Substitutions in a nanobody against a Flavobacterium DUF835 protein

The target is a DUF835 domain-containing protein from Flavobacterium: MNLFEECIEVLGESARVLDKTETDIVFKKFENSVPITWYGRIDWENLNDFEEIQNSKEILNHIRAEDKCLVLWNDMSLPVIETTVASFLENIDDVLEVSFDTWLVVNSKNVIIEFFHDRLIKLVKTNYGLLG

The starting binder is a nanobody, numbered sequentially along its chain: QVQLVESGGGLVQPGGSLRLSCAASGFTISTYLMGWYRQAPGKQRELVARFASGVFSDYADSVKGRFTISGDNAKNTVYLQMNSLKPEDTAVYYCNAILRVGGLRGDSYKYWGQGTQVTVSS

Modelled complex:
């Protein structure tokens, strides 16, 4: 069982795996909402008013545990999943092991969060209509 | 013609060191996301380290603090310095180069080397 499959098993009923069409739409909107570097990460140098976060639970200062969120892995072979912020935080190690780069998108709050493998976390609030 | 040629693998005792080299031709390493992957028998290939020249280096947790990825633009070569080697580091190590041209989900140019064997055993 690969790391993605282990992650899905751990999340259980809280996770919905998006199909290819849904995944492509999510990534297209994501890439239109924030600048992306040539090496495939958010270009934070070209964003205003982003925040660095020291502890993953501090994201709850910006979003709610019951909010739905989308998990985006920087791996072309992987789908997007939908879950809750609570489930994501409870299983964060399993989610983040799937890829070196992971993004959390919370549409209800217009928040995007990038998790680097080295524990660096950056959060931005975007304009209305990020994924809507 | 794009080519990646790994070298520097071999047999080493636990605690020893090796330096792998990946000589690139047909492109400039400073314009690609360079990486080292490894594959142990019966396991899937896993990412070990990534290098974007002048931007960042990052590492799998299992090798952080022991391995260092670097590049020499003049020689168009990427290196993996492996220190404090352990039996679980035994694998074929592959050099990889990626250039994304269609965004995160679009087309990319992806190239692999032939691999070089690293064996850590007493």
């Amino acid at each position: 069982m690969n790391l993605f499959e282990e992650c899905i098993e751990v999340l259980g009923e809280s996770a919905r795996v998006l199909d290819k069409t849904e995944t492509d739409i999510v990534f297209k909107k994501f890439e239109n909402s924030v600048p992306i570097t040539w090496y495939g990460r958010i270009d934070w140098e070209n964003l205003n008013d982003f925040e660095e976060i020291q502890n993953s639970k501090e994201i709850l200062n910006h979003i709610r545990a019951e909010d739905k969120c989308l998990v985006l892995w920087n791996d072309m072979s992987l789908p997007v999943i939908e879950t809750t912020v609570a489930s994501f935080l409870e299983n964060i190690d399993d989610v983040l092991e799937v890829s070196f780069d992971t993004w959390l998108v919370v549409n209800s709050k217009n928040v995007i969060i990038e998790f680097f493998h080295d524990r660096l976390i950056k959060l931005v609030k975007t304009n209305y209509g990020l994924l809507g | 013609q794009v080519q990646l040629v790994e070298s520097g693998g071999g047999l080493v005792q636990p605690g020893g060191s090796l330096r792998l080299s990946c000589a690139a031709s047909g492109f400039t390493i400073s314009t690609y996301l360079m990486g080292w992957y490894r594959q142990a028998p019966g396991k899937q290939r896993e990412l070990v380290a990534r290098f974007a020249s002048g931007v960042f280096s990052d590492y799998a947790d299992s090798v952080k603090g022991r391995f260092t990825i670097s590049g020499d633009n003049a020689k168009n070569t990427v290196y993996l310095q492996m220190n404090s080697l352990k039996p679980e580091d035994t694998a074929v190590y592959y050099c990889n180069a990626i250039l994304r041209v269609g965004g995160l989900r679009g087309d990319s140019y992806k190239y692999w080397g032939q691999g070089t064997q690293v064996t850590v055993s007493s």

All structures and outcomes here are computed predictions, and none has been confirmed by experiment.

Round 1. Following Y32S/F56R/R105F, the complex is predicted to be much less stable. In the parent sequence, the best design so far, Y32 grazes target W38, F56 lies against target Y39 and R41, and R105 hydrogen-bonds to the target backbone. The variant cannot be placed reliably on the target. An arginine at 56 might repel target R41, but the three effects cannot be separated.

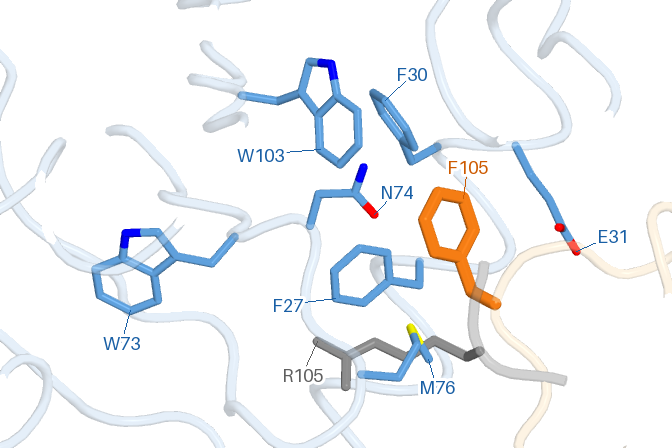
R105F is shown near target F27, M76 and W103, with the old side chain gray, the new one orange and target residues blue. Here and below, any dashes link polar atoms that lie close in one sampled model; some don't hold up in repeat predictions, and the text doesn't count them.

Round 2. If you make R105Y, predicted binding stays about the same. In CDR3, the third binding loop, tyrosine keeps arginine's packing against target F27 and M76. It trades hydrogen bonds to the backbone of target D75, M76 and L78 for one to target D24, while its own backbone bonds to target E31. Elsewhere, binder R100 gains a backbone bond and D58 loses a salt bridge. The exchanges appear to balance, and R105 stays.

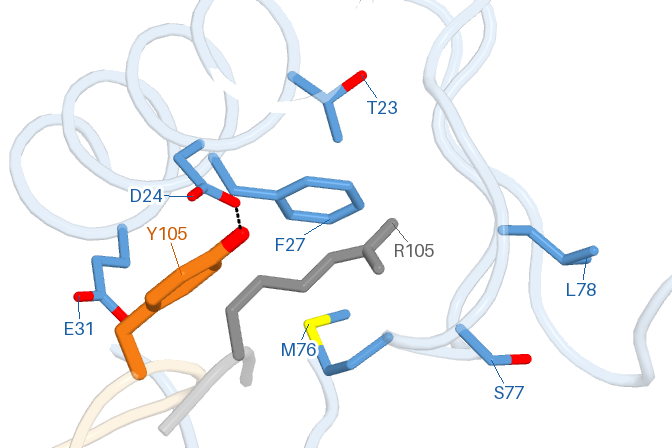
R105Y is shown with target D24, F27, E31 and M76.

Round 3. Given D58Y, predicted binding drops sharply. In CDR2, D58 forms a salt bridge with target R41, rests against target F100 and H117, and hydrogen-bonds to that histidine. Tyrosine yields no dependable bound arrangement, perhaps because it both removes the charge and adds bulk.

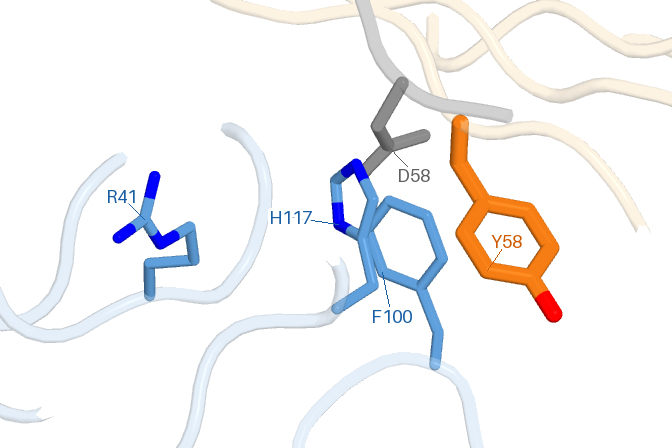
D58Y is shown with target R41, F100 and H117.

Round 4. The substitution is D58L, and the computed verdict is destabilizing. Leucine preserves the packing against target F100 and H117 but cannot make the salt bridge or hydrogen bond. Binder R50 also loses its salt bridge to target D101. Both replacements suggest that aspartate supports a network of charges here, and D58 is retained.

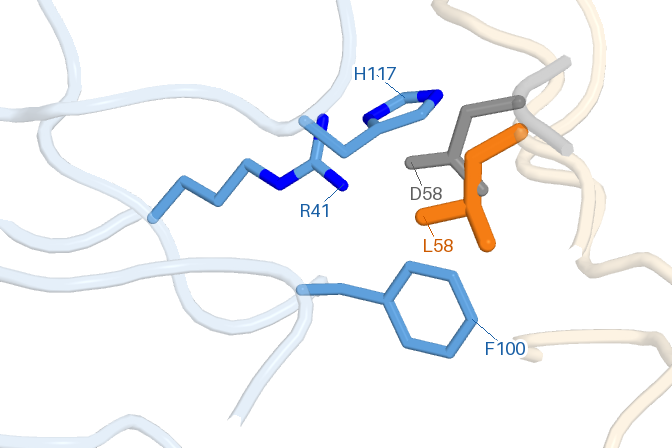
D58L is shown with target R41, F100 and H117.

Round 5. Following L104I, the modelled complex is much more stable. This CDR3 residue sits in a largely hydrophobic patch formed by target F27, E31, I36, G40 and W103. Isoleucine keeps these contacts and gives up target F30, while binder L99 and R100 settle against target W38, with R100 adding a backbone hydrogen bond. Isoleucine branches closer to the backbone than leucine, which may favor a better-fitting loop shape. L104I enters the parent sequence.

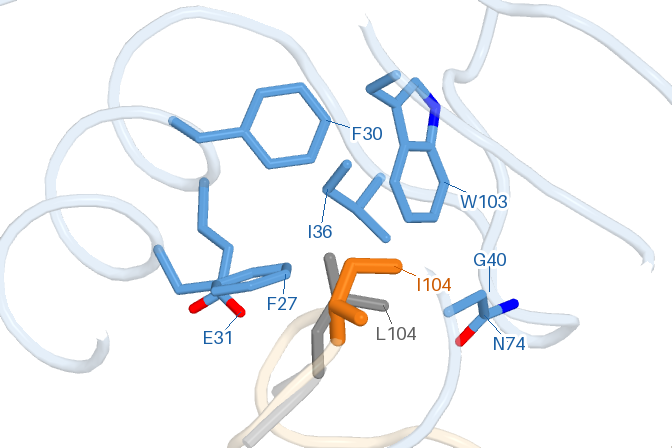
L104I is shown with target F27, F30, I36 and W103.

Round 6. If you make Y59H, predicted binding goes up. Either residue at this CDR2 position hydrogen-bonds to target H117 through its backbone, so the contacts do not explain the gain. Y59H is carried forward.

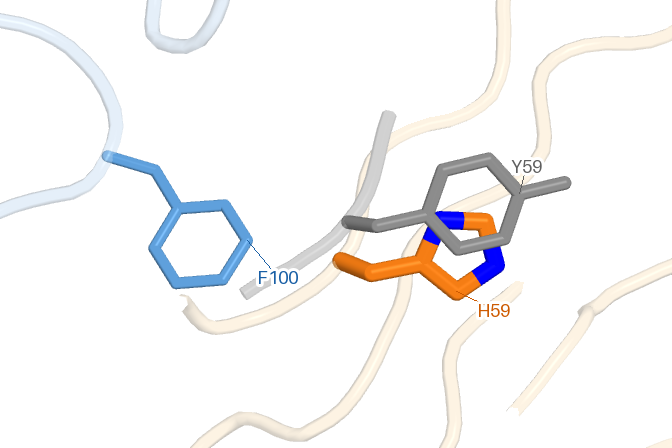
Y59H is shown with target F100.

Round 7. Given R100G, expected binding falls steeply. In CDR3, R100 lies against target W38, and their backbones share a hydrogen bond. Glycine keeps only a glancing contact, and binder L99 also leaves that tryptophan. Removing the side chain probably costs packing and loosens the loop, and the parent sequence keeps R100.

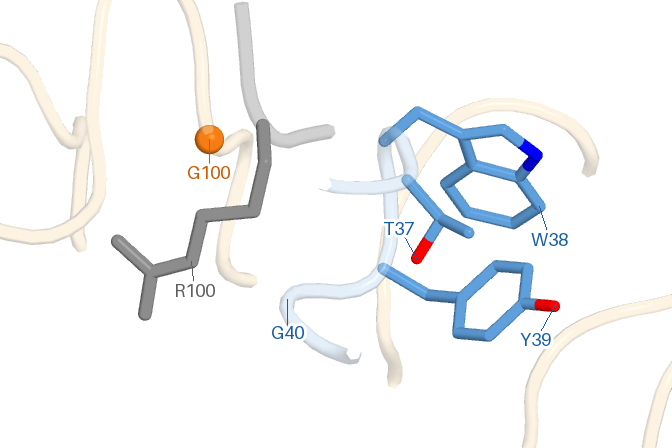
R100G is shown with target T37, W38, Y39 and G40.

Round 8. For R100K/G103P/K110R, all in CDR3, the computed verdict is destabilizing. K100 keeps its hold on target W38 and adds a salt bridge to target E31, P103 only brushes the surface, and R110 gains packing against target M76. However, binder I104 loses target F27 and E31. Those losses may outweigh the gains, though no single substitution can be blamed. None is kept.

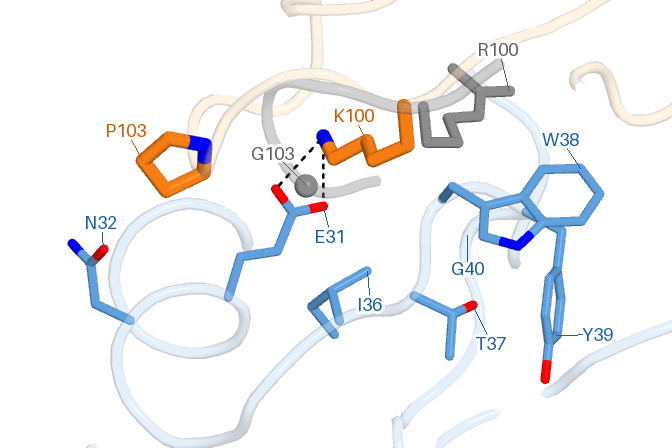
R100K and G103P are shown with target E31, N32, W38 and G40.

Round 9. Following Y32L/L99A/I104P, the predicted complex is far less stable. Position 32 remains marginal, A99 loses target W38, and P104 retains only target E31 from the patch that isoleucine covered. Proline restricts the backbone and lacks an amide hydrogen, so it plausibly disrupts this loop, although the other substitutions may contribute.

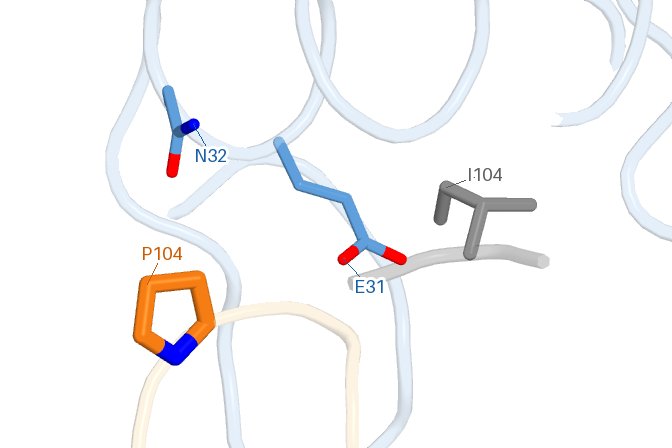
I104P is shown near target E31 and N32, with the old binder laid onto the new pose.

Round 10. If you make Y32E, predicted binding goes down sharply. This CDR1 tyrosine only skims target W38, yet with glutamate no convincing complex emerges. So slight a contact does not explain the loss. The ring may support the binder's own loops, which would fit the poor results of the variants carrying serine or leucine here.

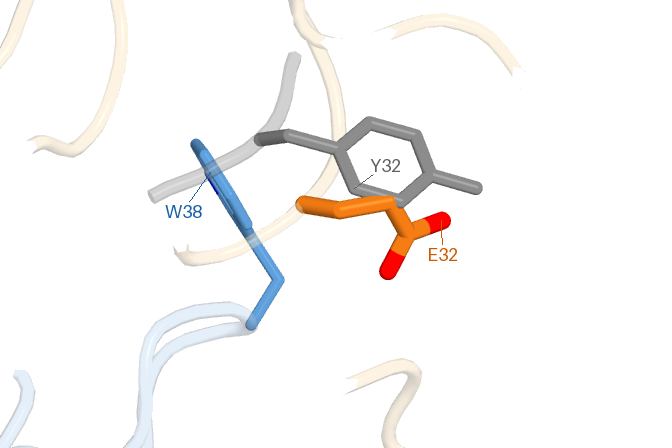
Y32E is shown with target W38.

Round 11. Given R105F alone, computed binding drops a long way. Phenylalanine still meets target F27 and M76 but cannot donate arginine's hydrogen bonds to the backbone of target W73, D75 and L78. Binder I104 also loses packing against target E31, I36 and G40. Tyrosine was tolerated in an earlier parent sequence and made a hydrogen bond of its own, suggesting that position 105 needs a polar group as well as packing.

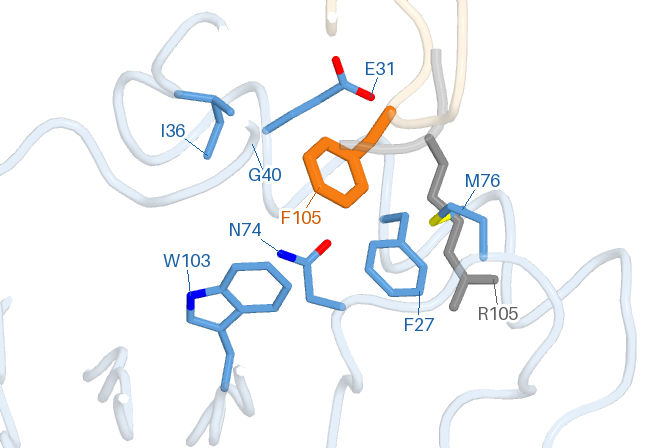
R105F is shown with target F27, E31, M76 and W103.

Round 12. The substitutions are L99K/V101L/G103A, and the predicted effect is stabilizing. Within CDR3, K99 eases away from target W38, position 101 still makes no consistent contact, and A103 rests against target E31, which glycine hardly reached. Binder A52 also regains target W38. Alanine might steady the loop, but its contribution is not isolated. All three join the parent sequence.

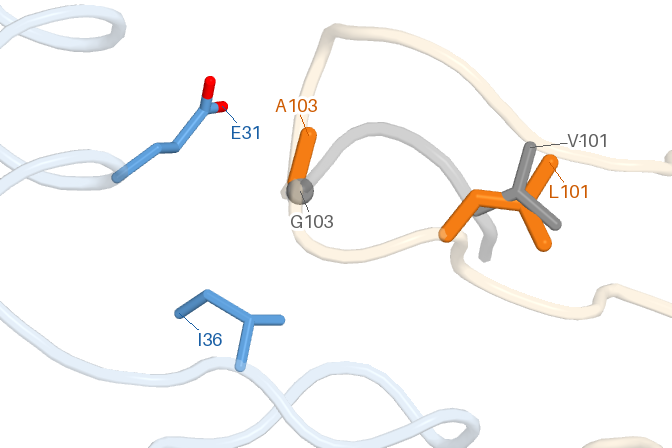
G103A and V101L are shown with target E31 and I36.

Round 13. Following A52V/R100A/A103D, the modelled complex is much less stable. In CDR2, V52 keeps alanine's contacts with target W38 and Y39. A100 preserves the backbone bond but loses packing against target W38 and G40, while D103 brings a negative charge beside target E31. Binder D58 also loses its salt bridge. Lost packing and charge repulsion are both plausible causes.

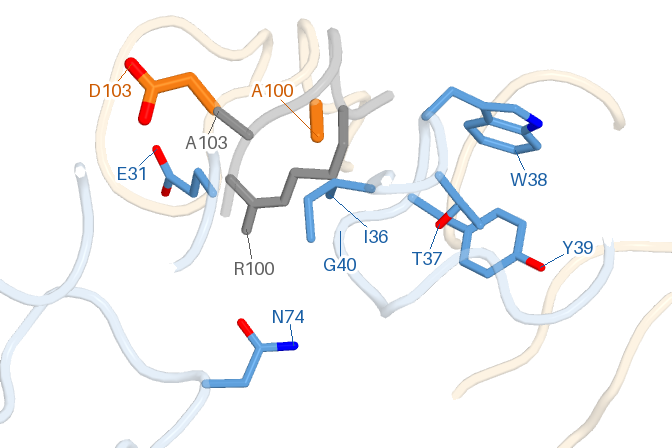
R100A and A103D are shown with target E31, I36, W38 and G40.

Round 14. If you make S30E/F56M/I104E, expected binding goes down steeply. Position 30 in CDR1 stays peripheral, M56 exchanges target Y39 for target F116, and E104 leaves the hydrophobic patch, merely brushing target K28 and E31. The cost of burying a charge may explain that retreat, though the overall loss belongs to the combination.

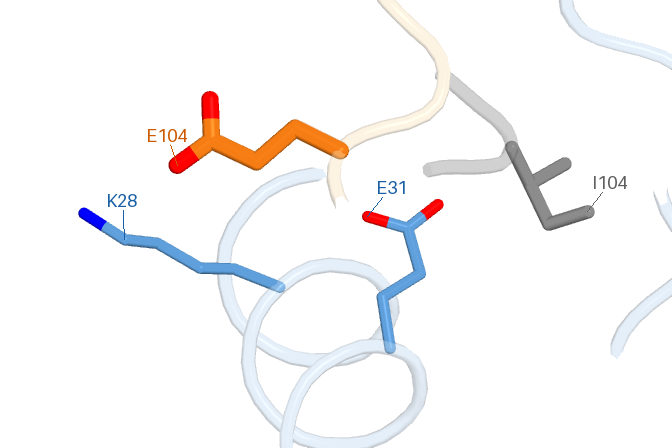
I104E is shown near target K28 and E31, with the old binder laid onto the new pose.

Round 15. Given T31S/L33H/F56L, predicted binding drops greatly. In the parent sequence, T31 grazes target W38, while L33 of CDR1 and F56 of CDR2 both lean on target Y39. The variant has no trustworthy placement, so disturbed packing around that tyrosine is only a possible explanation.

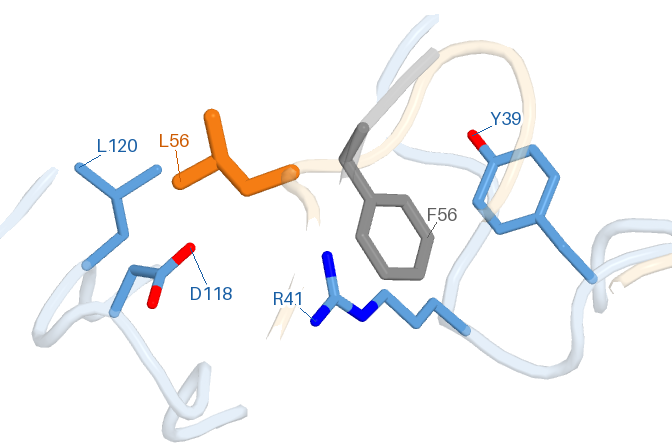
F56L is shown near target Y39, R41, D118 and L120, with the variant laid onto the earlier design's pose.

The best design overall carries Y59H/L99K/V101L/G103A/L104I, has a confidently modelled interface, and is predicted to bind far better than the start: QVQLVESGGGLVQPGGSLRLSCAASGFTISTYLMGWYRQAPGKQRELVARFASGVFSDHADSVKGRFTISGDNAKNTVYLQMNSLKPEDTAVYYCNAIKRLGAIRGDSYKYWGQGTQVTVSS

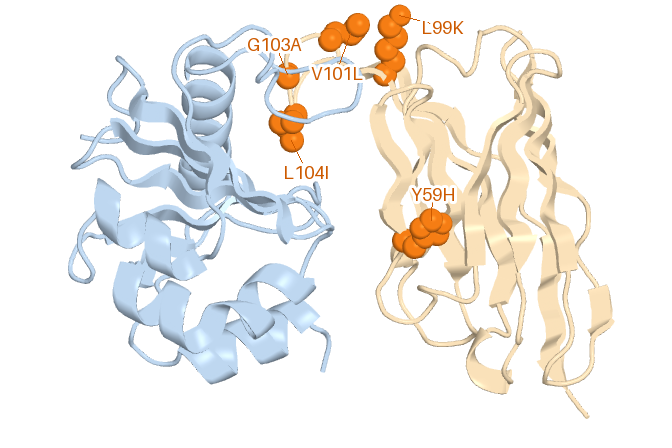
The final complex is shown with the target pale blue, the binder pale orange and side chains that differ from the start as orange spheres.

The predictions favor a binder that holds this target mainly through CDR3 and CDR2. In CDR3, they favor isoleucine at 104 against target F27, I36 and W103, and a long side chain such as arginine at 100 against target W38. Position 105 suits a residue that both packs and donates hydrogen bonds, as arginine does. Alanine at 103 fits beside target E31, although its support comes only from a combination with K99 and L101.

In CDR2, the predictions favor D58 paired with target R41 and histidine at 59. The best model also pairs binder R50 with target D101 and surrounds target Y39 with the nonpolar binder residues L33, A52, V55 and F56.

Single substitutions argue against glutamate at 32, leucine or tyrosine at 58, glycine at 100 and phenylalanine at 105. With less certainty, the combinations argue against proline or an acidic residue at 103 or 104, and against giving up the aromatic ring at 56.